The target is the Phage XkdN-like protein from Eubacteriales.

Target sequence: MEQNKEDVFKRFLAKAEKRAEEKKIHRTCLVRVPSMDERIRIRGLSKQEIAEVSEIDNTDDPYAGDKYSVYIATVEPDLKAVAKQMKEDGNIQEYTDVVDIFEIYEIRQMAEKIMELSGVSGKNKIEVIEESLKN

Starting minibinder: SELRERAKETAKEIEKVFNEELENGEAPNGEPPPGVEILDPESGEVTESDLEFYEEIYEEYSEYFSEEMREKAEELLERLRELLEELEAEQ

Here is the predicted structure of the unmutated complex.
Amino acid sequence: MEQNKEDVFKRFLAKAEKRAEEKKIHRTCLVRVPSMDERIRIRGLSKQEIAEVSEIDNTDDPYAGDKYSVYIATVEPDLKAVAKQMKEDGNIQEYTDVVDIFEIYEIRQMAEKIMELSGVSGKNKIEVIEESLKN
Amino acid sequence: SELRERAKETAKEIEKVFNEELENGEAPNGEPPPGVEILDPESGEVTESDLEFYEEIYEEYSEYFSEEMREKAEELLERLRELLEELEAEQ
Repeated sequence: MEQNKEDVFKRFLAKAEKRAEEKKIHRTCLVRVPSMDERIRIRGLSKQEIAEVSEIDNTDDPYAGDKYSVYIATVEPDLKAVAKQMKEDGNIQEYTDVVDIFEIYEIRQMAEKIMELSGVSGKNKIEVIEESLKN
Repeated sequence: SELRERAKETAKEIEKVFNEELENGEAPNGEPPPGVEILDPESGEVTESDLEFYEEIYEEYSEYFSEEMREKAEELLERLRELLEELEAEQ
């Protein structure tokens, strides 16, 4: 039986159009943060935001990129408002220092999830369809 | 302990079910529902707070679950509660 090329094209086009619409919306994740016993919501990053993270070069802080990504990606609670208050009170020097309220392992795991939500990494692998071995 | 390992396995299954159902769920206003994750603490122990987190999410998002998966999720949540109660009783 020959496959109908027009049907394959139409099916793929419909999926492509649906996928393009889905990518306009940032995916989010509800995260339990054990050290604070709190629930937060993080989002994926835009391509421009990913570039901003990758451009961070701070030899004094190996976690600066992770901290920046957590700072910009935390949408609930309003972490930027918390940072503003803490800076006004003299408790932090830079706005991204607010992220230090989390444990380092938590920052790392949140940053990893943010990259997954952004499509930079994924849990699923492309499956290779195996053929029978021949000699 | 065996109870601790069973609680961890149950919590992992809850997270898997929730993410699969939420990822595949229909968004009523065109926005996808969120994923779910518990950050992995150094202790590795599952706590009452972890269960409460899952229970809150289930209550909030259960309408995205198929009927079969709602039954499964409720069974898993009850099983985790029972395991945590048994762990507390061992004190």

All structures and outcomes here are computed, with the effect of each replacement judged from a predicted complex and never measured.

## Candidate 1

With E37D, S49A and F53L in the starting design, predicted affinity falls sharply. In the template (the best design so far), strand residue E37 forms a salt bridge with target K113, while on helix 2, S49 hydrogen-bonds to target D37 and F53 packs against target L30, V31, R32 and R39. The replacements shorten the acid and remove the hydroxyl and the ring. No reliable complex emerges, and their effects cannot be separated.

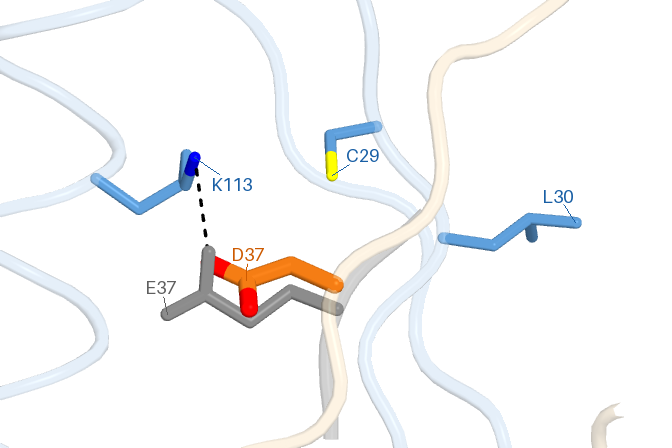
E37D near target C29, L30 and K113, with the old side chain gray, the new one orange and target residues blue. Here and below, any dashes link polar atoms that lie close in one sampled model; the text goes by what most predictions agree on, which may be fewer bonds.

## Candidate 2

L39F, E42D and D50S rank far worse. The binder's loop residue L39 sits among target V31, V33, P34, E106, Q109 and M110, where a rigid ring may fit poorly. Serine also cannot keep D50's salt bridge to target R32, and aspartate shortens the side chain lying against target Y105. The model cannot place this binder with confidence.

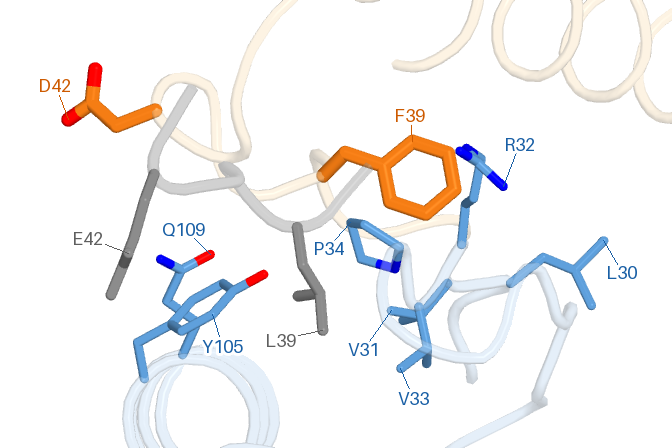
L39F and E42D, overlaid on the template's pose, near target V31, V33, P34, Y105 and Q109.

## Candidate 3

Predicted binding is greatly reduced by I38V, L39K and E42H, and the docking becomes uncertain. Valine only trims the strand residue resting on target R32. Lysine, which brings a charge to L39's largely nonpolar contacts, is the likelier cause, although histidine beside target Y105 may contribute.

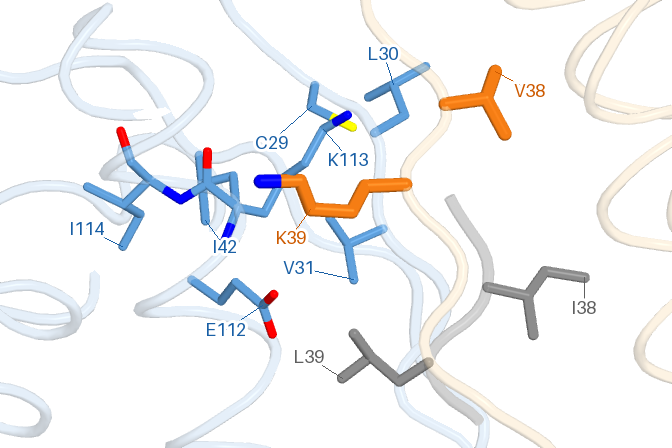
L39K and I38V, overlaid on the template's pose, near target C29, L30, V31 and K113.

## Candidate 4

E42L with Y61V ranks far below the template and yields no dependable binding mode. The binder's E42 lies against target Y105, and its Y61, on helix 2, only grazes target L30 and R41. These modest contacts do not explain so large a loss.

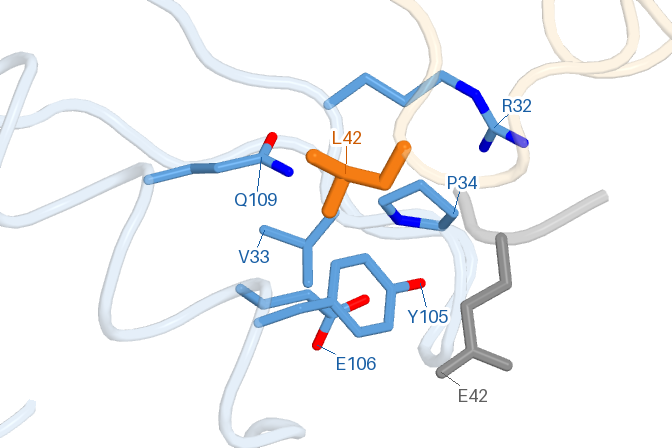
E42L, overlaid on the template's pose, near target P34, Y105, E106 and Q109.

## Candidate 5

After V36I and D50Q, predicted affinity falls. Binder strand position 36 remains marginal to target C29 and L30. Neutral Q50 still touches target R32 but loses the salt bridge, the probable cost. New hydrogen bonds from binder S49 to target R32 and from binder Y61 to target R41 do not compensate.

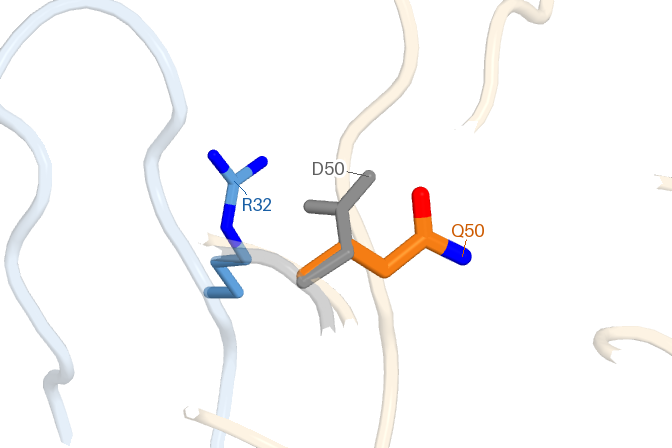
D50Q beside target R32.

## Candidate 6

S49D and E56Q, both on helix 2, sharply reduce predicted binding and leave the complex poorly defined. S49 hydrogen-bonds to target D37, so aspartate would set two acids side by side, and repulsion is a plausible cause. Glutamine also removes a charge at the fringe of target R39.

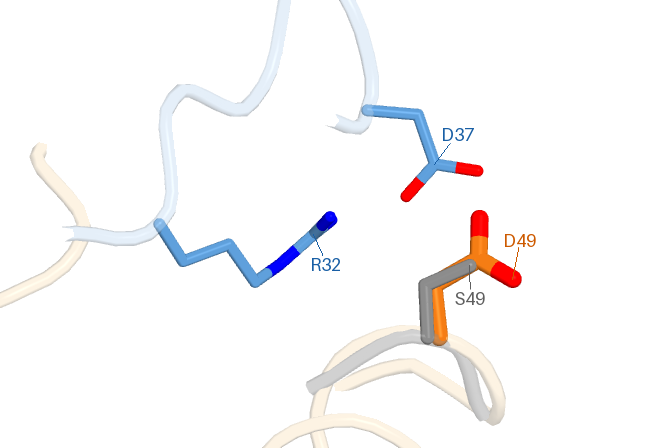
S49D, overlaid on the template's pose, near target R32 and D37.

## Candidate 7

The pair G30E and F53Y ranks much worse, with no trustworthy placement. Tyrosine adds a hydroxyl where F53 meets target L30 and V31, which may be costly to bury. Glutamate restricts a flexible binder loop that brushes target I25. Either could be responsible.

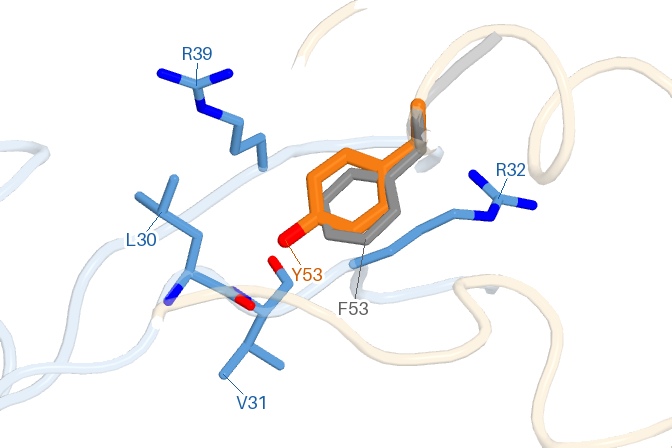
F53Y, overlaid on the template's pose, near target L30, V31, R32 and R39.

## Candidate 8

With E37I and I38V, predicted affinity rises, and this candidate becomes the template. Binder I37 gives up the salt bridge to target K113 but packs against target C29 and V31, keeping the backbone hydrogen bonds to target L30 and R32. A branched, nonpolar side chain suits both a strand and this patch, which may explain the gain. V38 still rests on target R32, and binder P41 shifts from target P34 to Y105.

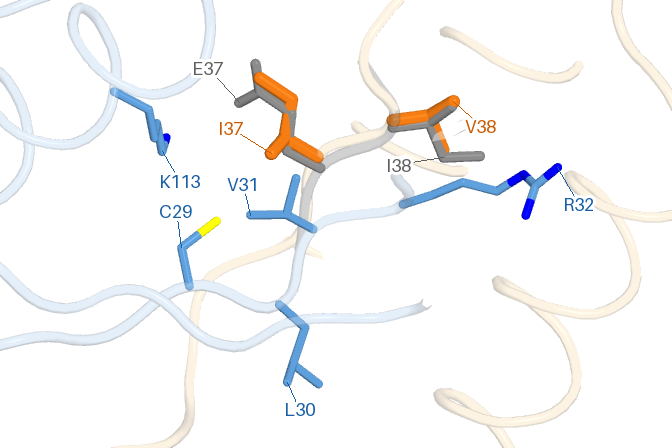
E37I and I38V near target C29, L30, V31, R32 and K113.

## Candidate 9

I37V and E60D rank worse. Binder V37 still meets target C29 and V31, and D60, on helix 2, retains the salt bridge to target R39. Both side chains are shorter, so a looser fit is possible, but the unchanged contacts do not settle the cause.

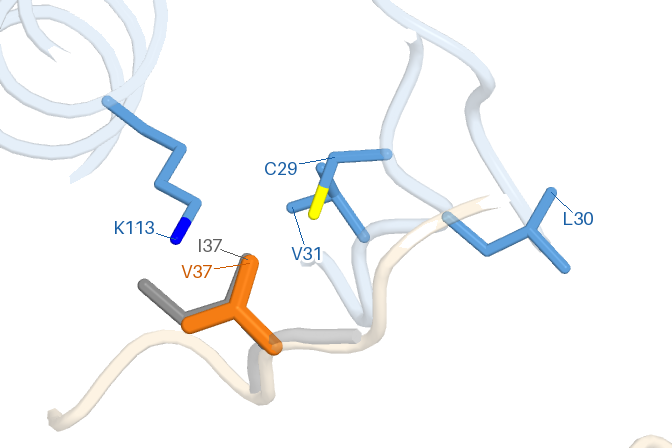
I37V near target C29, L30, V31 and K113.

## Candidate 10

Predicted affinity drops steeply with D40E, S49T and F53R, and no convincing complex forms. Arginine replaces the ring between target R32 and R39, where repulsion and lost packing are likely. The other replacements are milder, at binder positions that hydrogen-bond to target Q109 (through the backbone) and target D37.

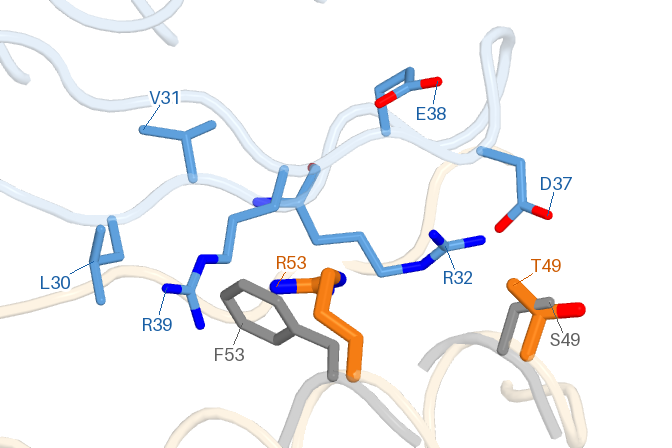
F53R and S49T, overlaid on the template's pose, near target L30, V31, R32, D37 and R39.

## Candidate 11

G35N with I57L greatly reduces predicted binding, leaving the binder's position unresolved. Its G35 pairs with the backbone of target T28 and L30, and its I57, on helix 2, presses on target L30. An added side chain could disturb the strand pairing, or leucine's different branching could disturb the packing.

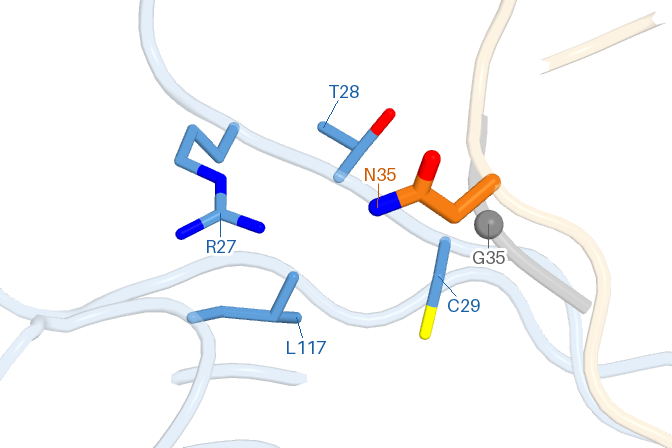
G35N near target R27, T28, C29 and L117.

## Candidate 12

G35Q and L39A rank far worse and give no reliable docking. Glutamine adds bulk to the binder's paired strand. Alanine removes most of the side chain that reaches target V31, M110 and their neighbors, probably leaving that site underfilled.

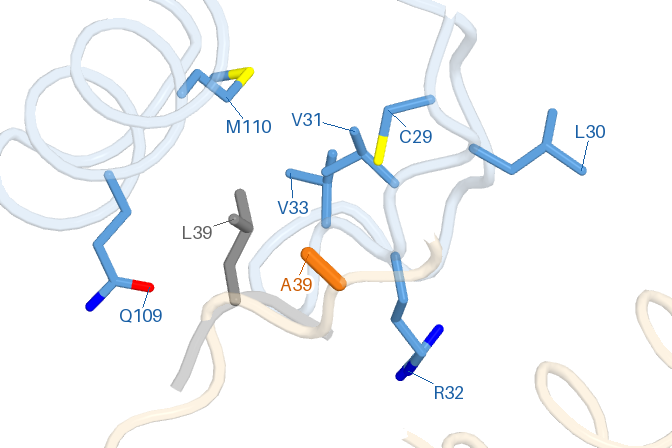
L39A, overlaid on the template's pose, near target V31, V33, Q109 and M110.

## Candidate 13

Predicted binding is improved by D40W, S49K and Y54F, and all are carried forward. Binder K49 packs against target D37 and replaces serine's hydrogen bond with a salt bridge. This is the clearest explanation, though it is not tested alone. W40 keeps the backbone hydrogen bond to target Q109, and position 54 has no persistent target contact before or after. Binder I37 and P32 also gain packing on target K113 and R27, respectively.

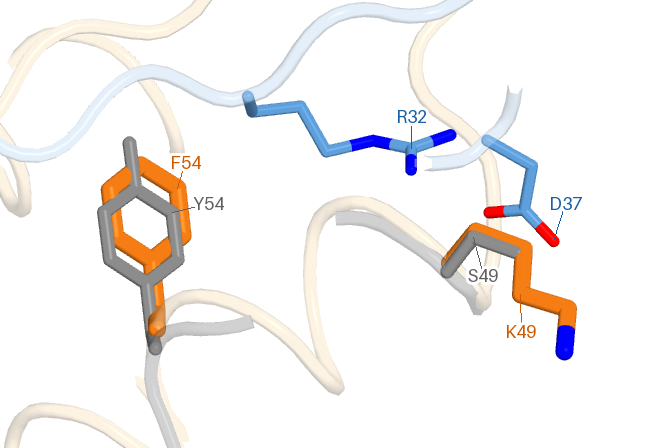
S49K and Y54F, with target R32 and D37.

## Candidate 14

With G35Q and G44T, predicted affinity falls. Binder Q35 keeps the strand pairing, touches target C29, K113 and L117, and hydrogen-bonds to K113, while binder I37 loses its contact there. Glutamine can therefore be accommodated, which points to L39A in candidate 12's larger loss. Here, the cost could come from competition with I37 or from threonine constraining a binder loop with no lasting target contact.

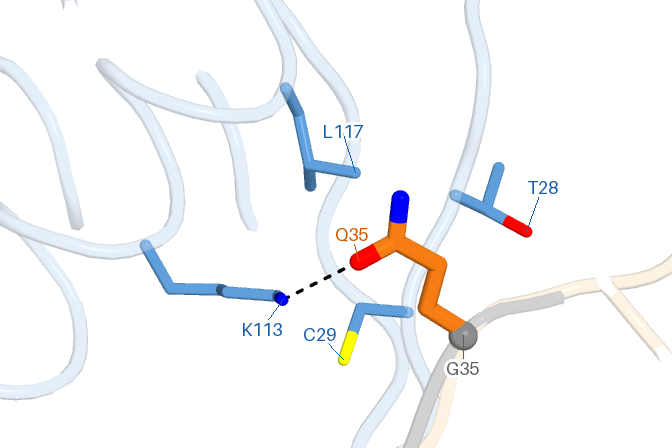
G35Q near target T28, C29, K113 and L117.

## Candidate 15

V36M and W40Y rank below the template. Binder position 36 stays peripheral, and Y40 preserves the backbone hydrogen bond to target Q109. Binder P32 loses its packing on target R27, but the contacts offer no clear link to either replacement.

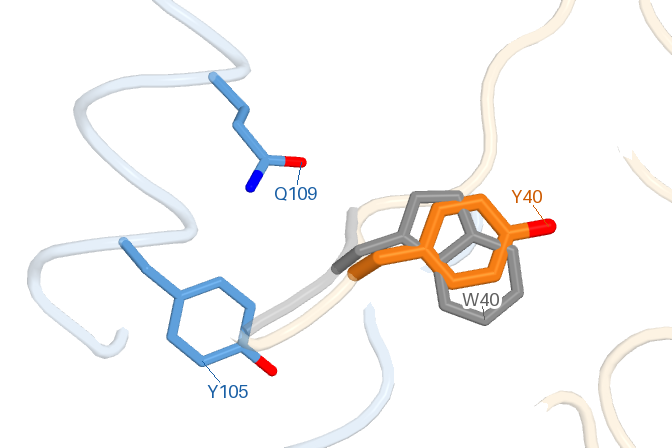
W40Y near target Y105 and Q109.

## Candidate 16

P34N together with E60R ranks better and becomes the template. Binder P34 packed against target C29 and L30, whereas N34 lies against target R27 and forms a backbone hydrogen bond with target T28. Unlike proline, asparagine has a backbone NH, and it may let the loop extend the strand pairing.

Nearby, binder P33 now meets target L30, binder E31 forms a salt bridge with target R41, and binder N19 hydrogen-bonds to target K113. Binder P32 loses its packing, and R60 forfeits the salt bridge to target R39. The rearranged loop seems to outweigh these losses, although neither replacement is isolated.

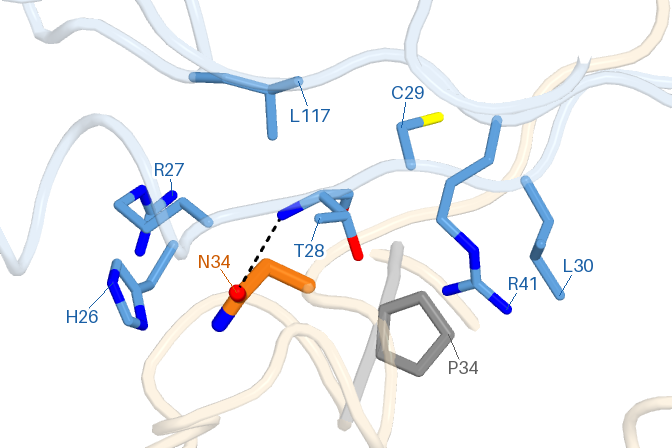
P34N near target R27, T28, C29, L30 and R41.

## Candidate 17

L39D and E52Q cause a large fall in predicted affinity, and the binding mode is uncertain. Aspartate would put a short, charged group against target V31 and M110 and near the acidic E106, a likely mismatch. Binder E52, on helix 2, only skims target R39.

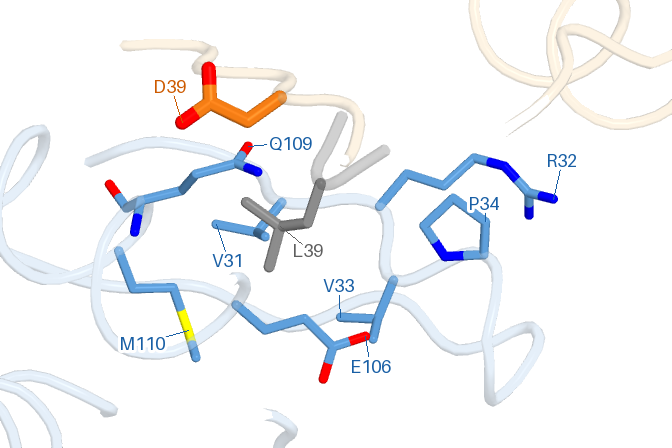
L39D, overlaid on the template's pose, near target V31, V33, E106, Q109 and M110.

## Candidate 18

Predicted binding is essentially unchanged by V38K and T47V, so the template stays. Binder K38 keeps the packing on target R32 but loses target P34, which binder L39 picks up along with target V33. Binder loop position 47 remains at the edge of target R32. Both positions appear to tolerate these changes.

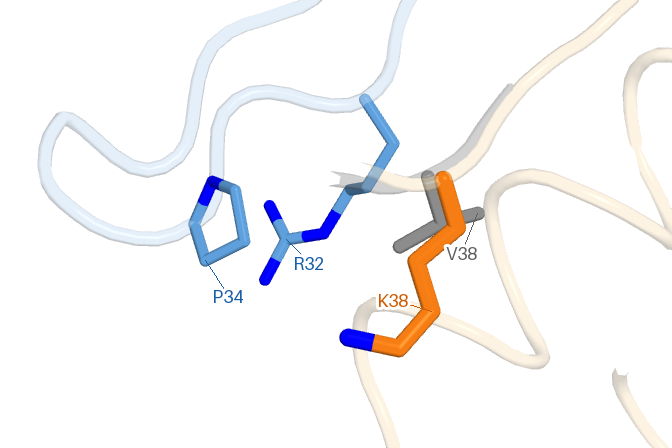
V38K near target R32 and P34.

## Candidate 19

V38Y with D50W ranks worse. Binder Y38 preserves the packing on target R32 and P34, but W50 loses the salt bridge to R32 and makes no stable contact. Binder K49 now lies close to that arginine and no longer packs on target D37. Removing the acid probably leaves these like charges unbalanced.

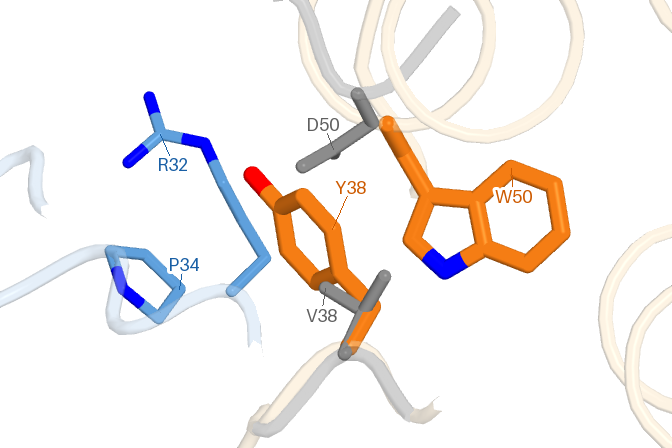
V38Y and D50W near target R32 and P34.

## Final design and target preferences

Candidate 16 is the best overall. It carries P34N, E37I, I38V, D40W, S49K, Y54F and E60R, ranks far better than the starting design, and has a confidently predicted interface.

Final sequence: SELRERAKETAKEIEKVFNEELENGEAPNGEPPNGVIVLWPESGEVTEKDLEFFEEIYERYSEYFSEEMREKAEELLERLRELLEELEAEQ

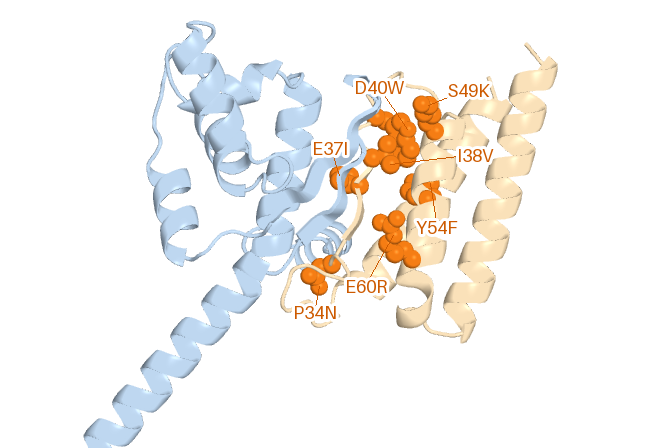
The final complex, with the target pale blue, the binder pale orange and side chains that differ from the start as orange spheres.

The predictions favor a binder that pairs its backbone with target T28, L30 and R32, here through N34, G35, I37 and L39. They favor isoleucine at binder position 37, against target C29 and V31, and leucine at 39, against target V31, E106, Q109 and M110. Every candidate with a smaller, aromatic or charged residue at 39 ranks far worse. Glycine remains the preferred choice at 35, while 38 is more permissive.

On helix 2, the predictions favor phenylalanine at 53, over target L30, R32 and R39, and complementary charges nearby: lysine at 49 for target D37 and aspartate at 50 for target R32. In the final model, binder E56 and E31 also pair with target R39 and R41. The changes to avoid are an acid at 49, loss of the acid at 50, and replacement of L39 or F53. Because every candidate combines replacements, these preferences are inferred from recurring patterns and modelled contacts.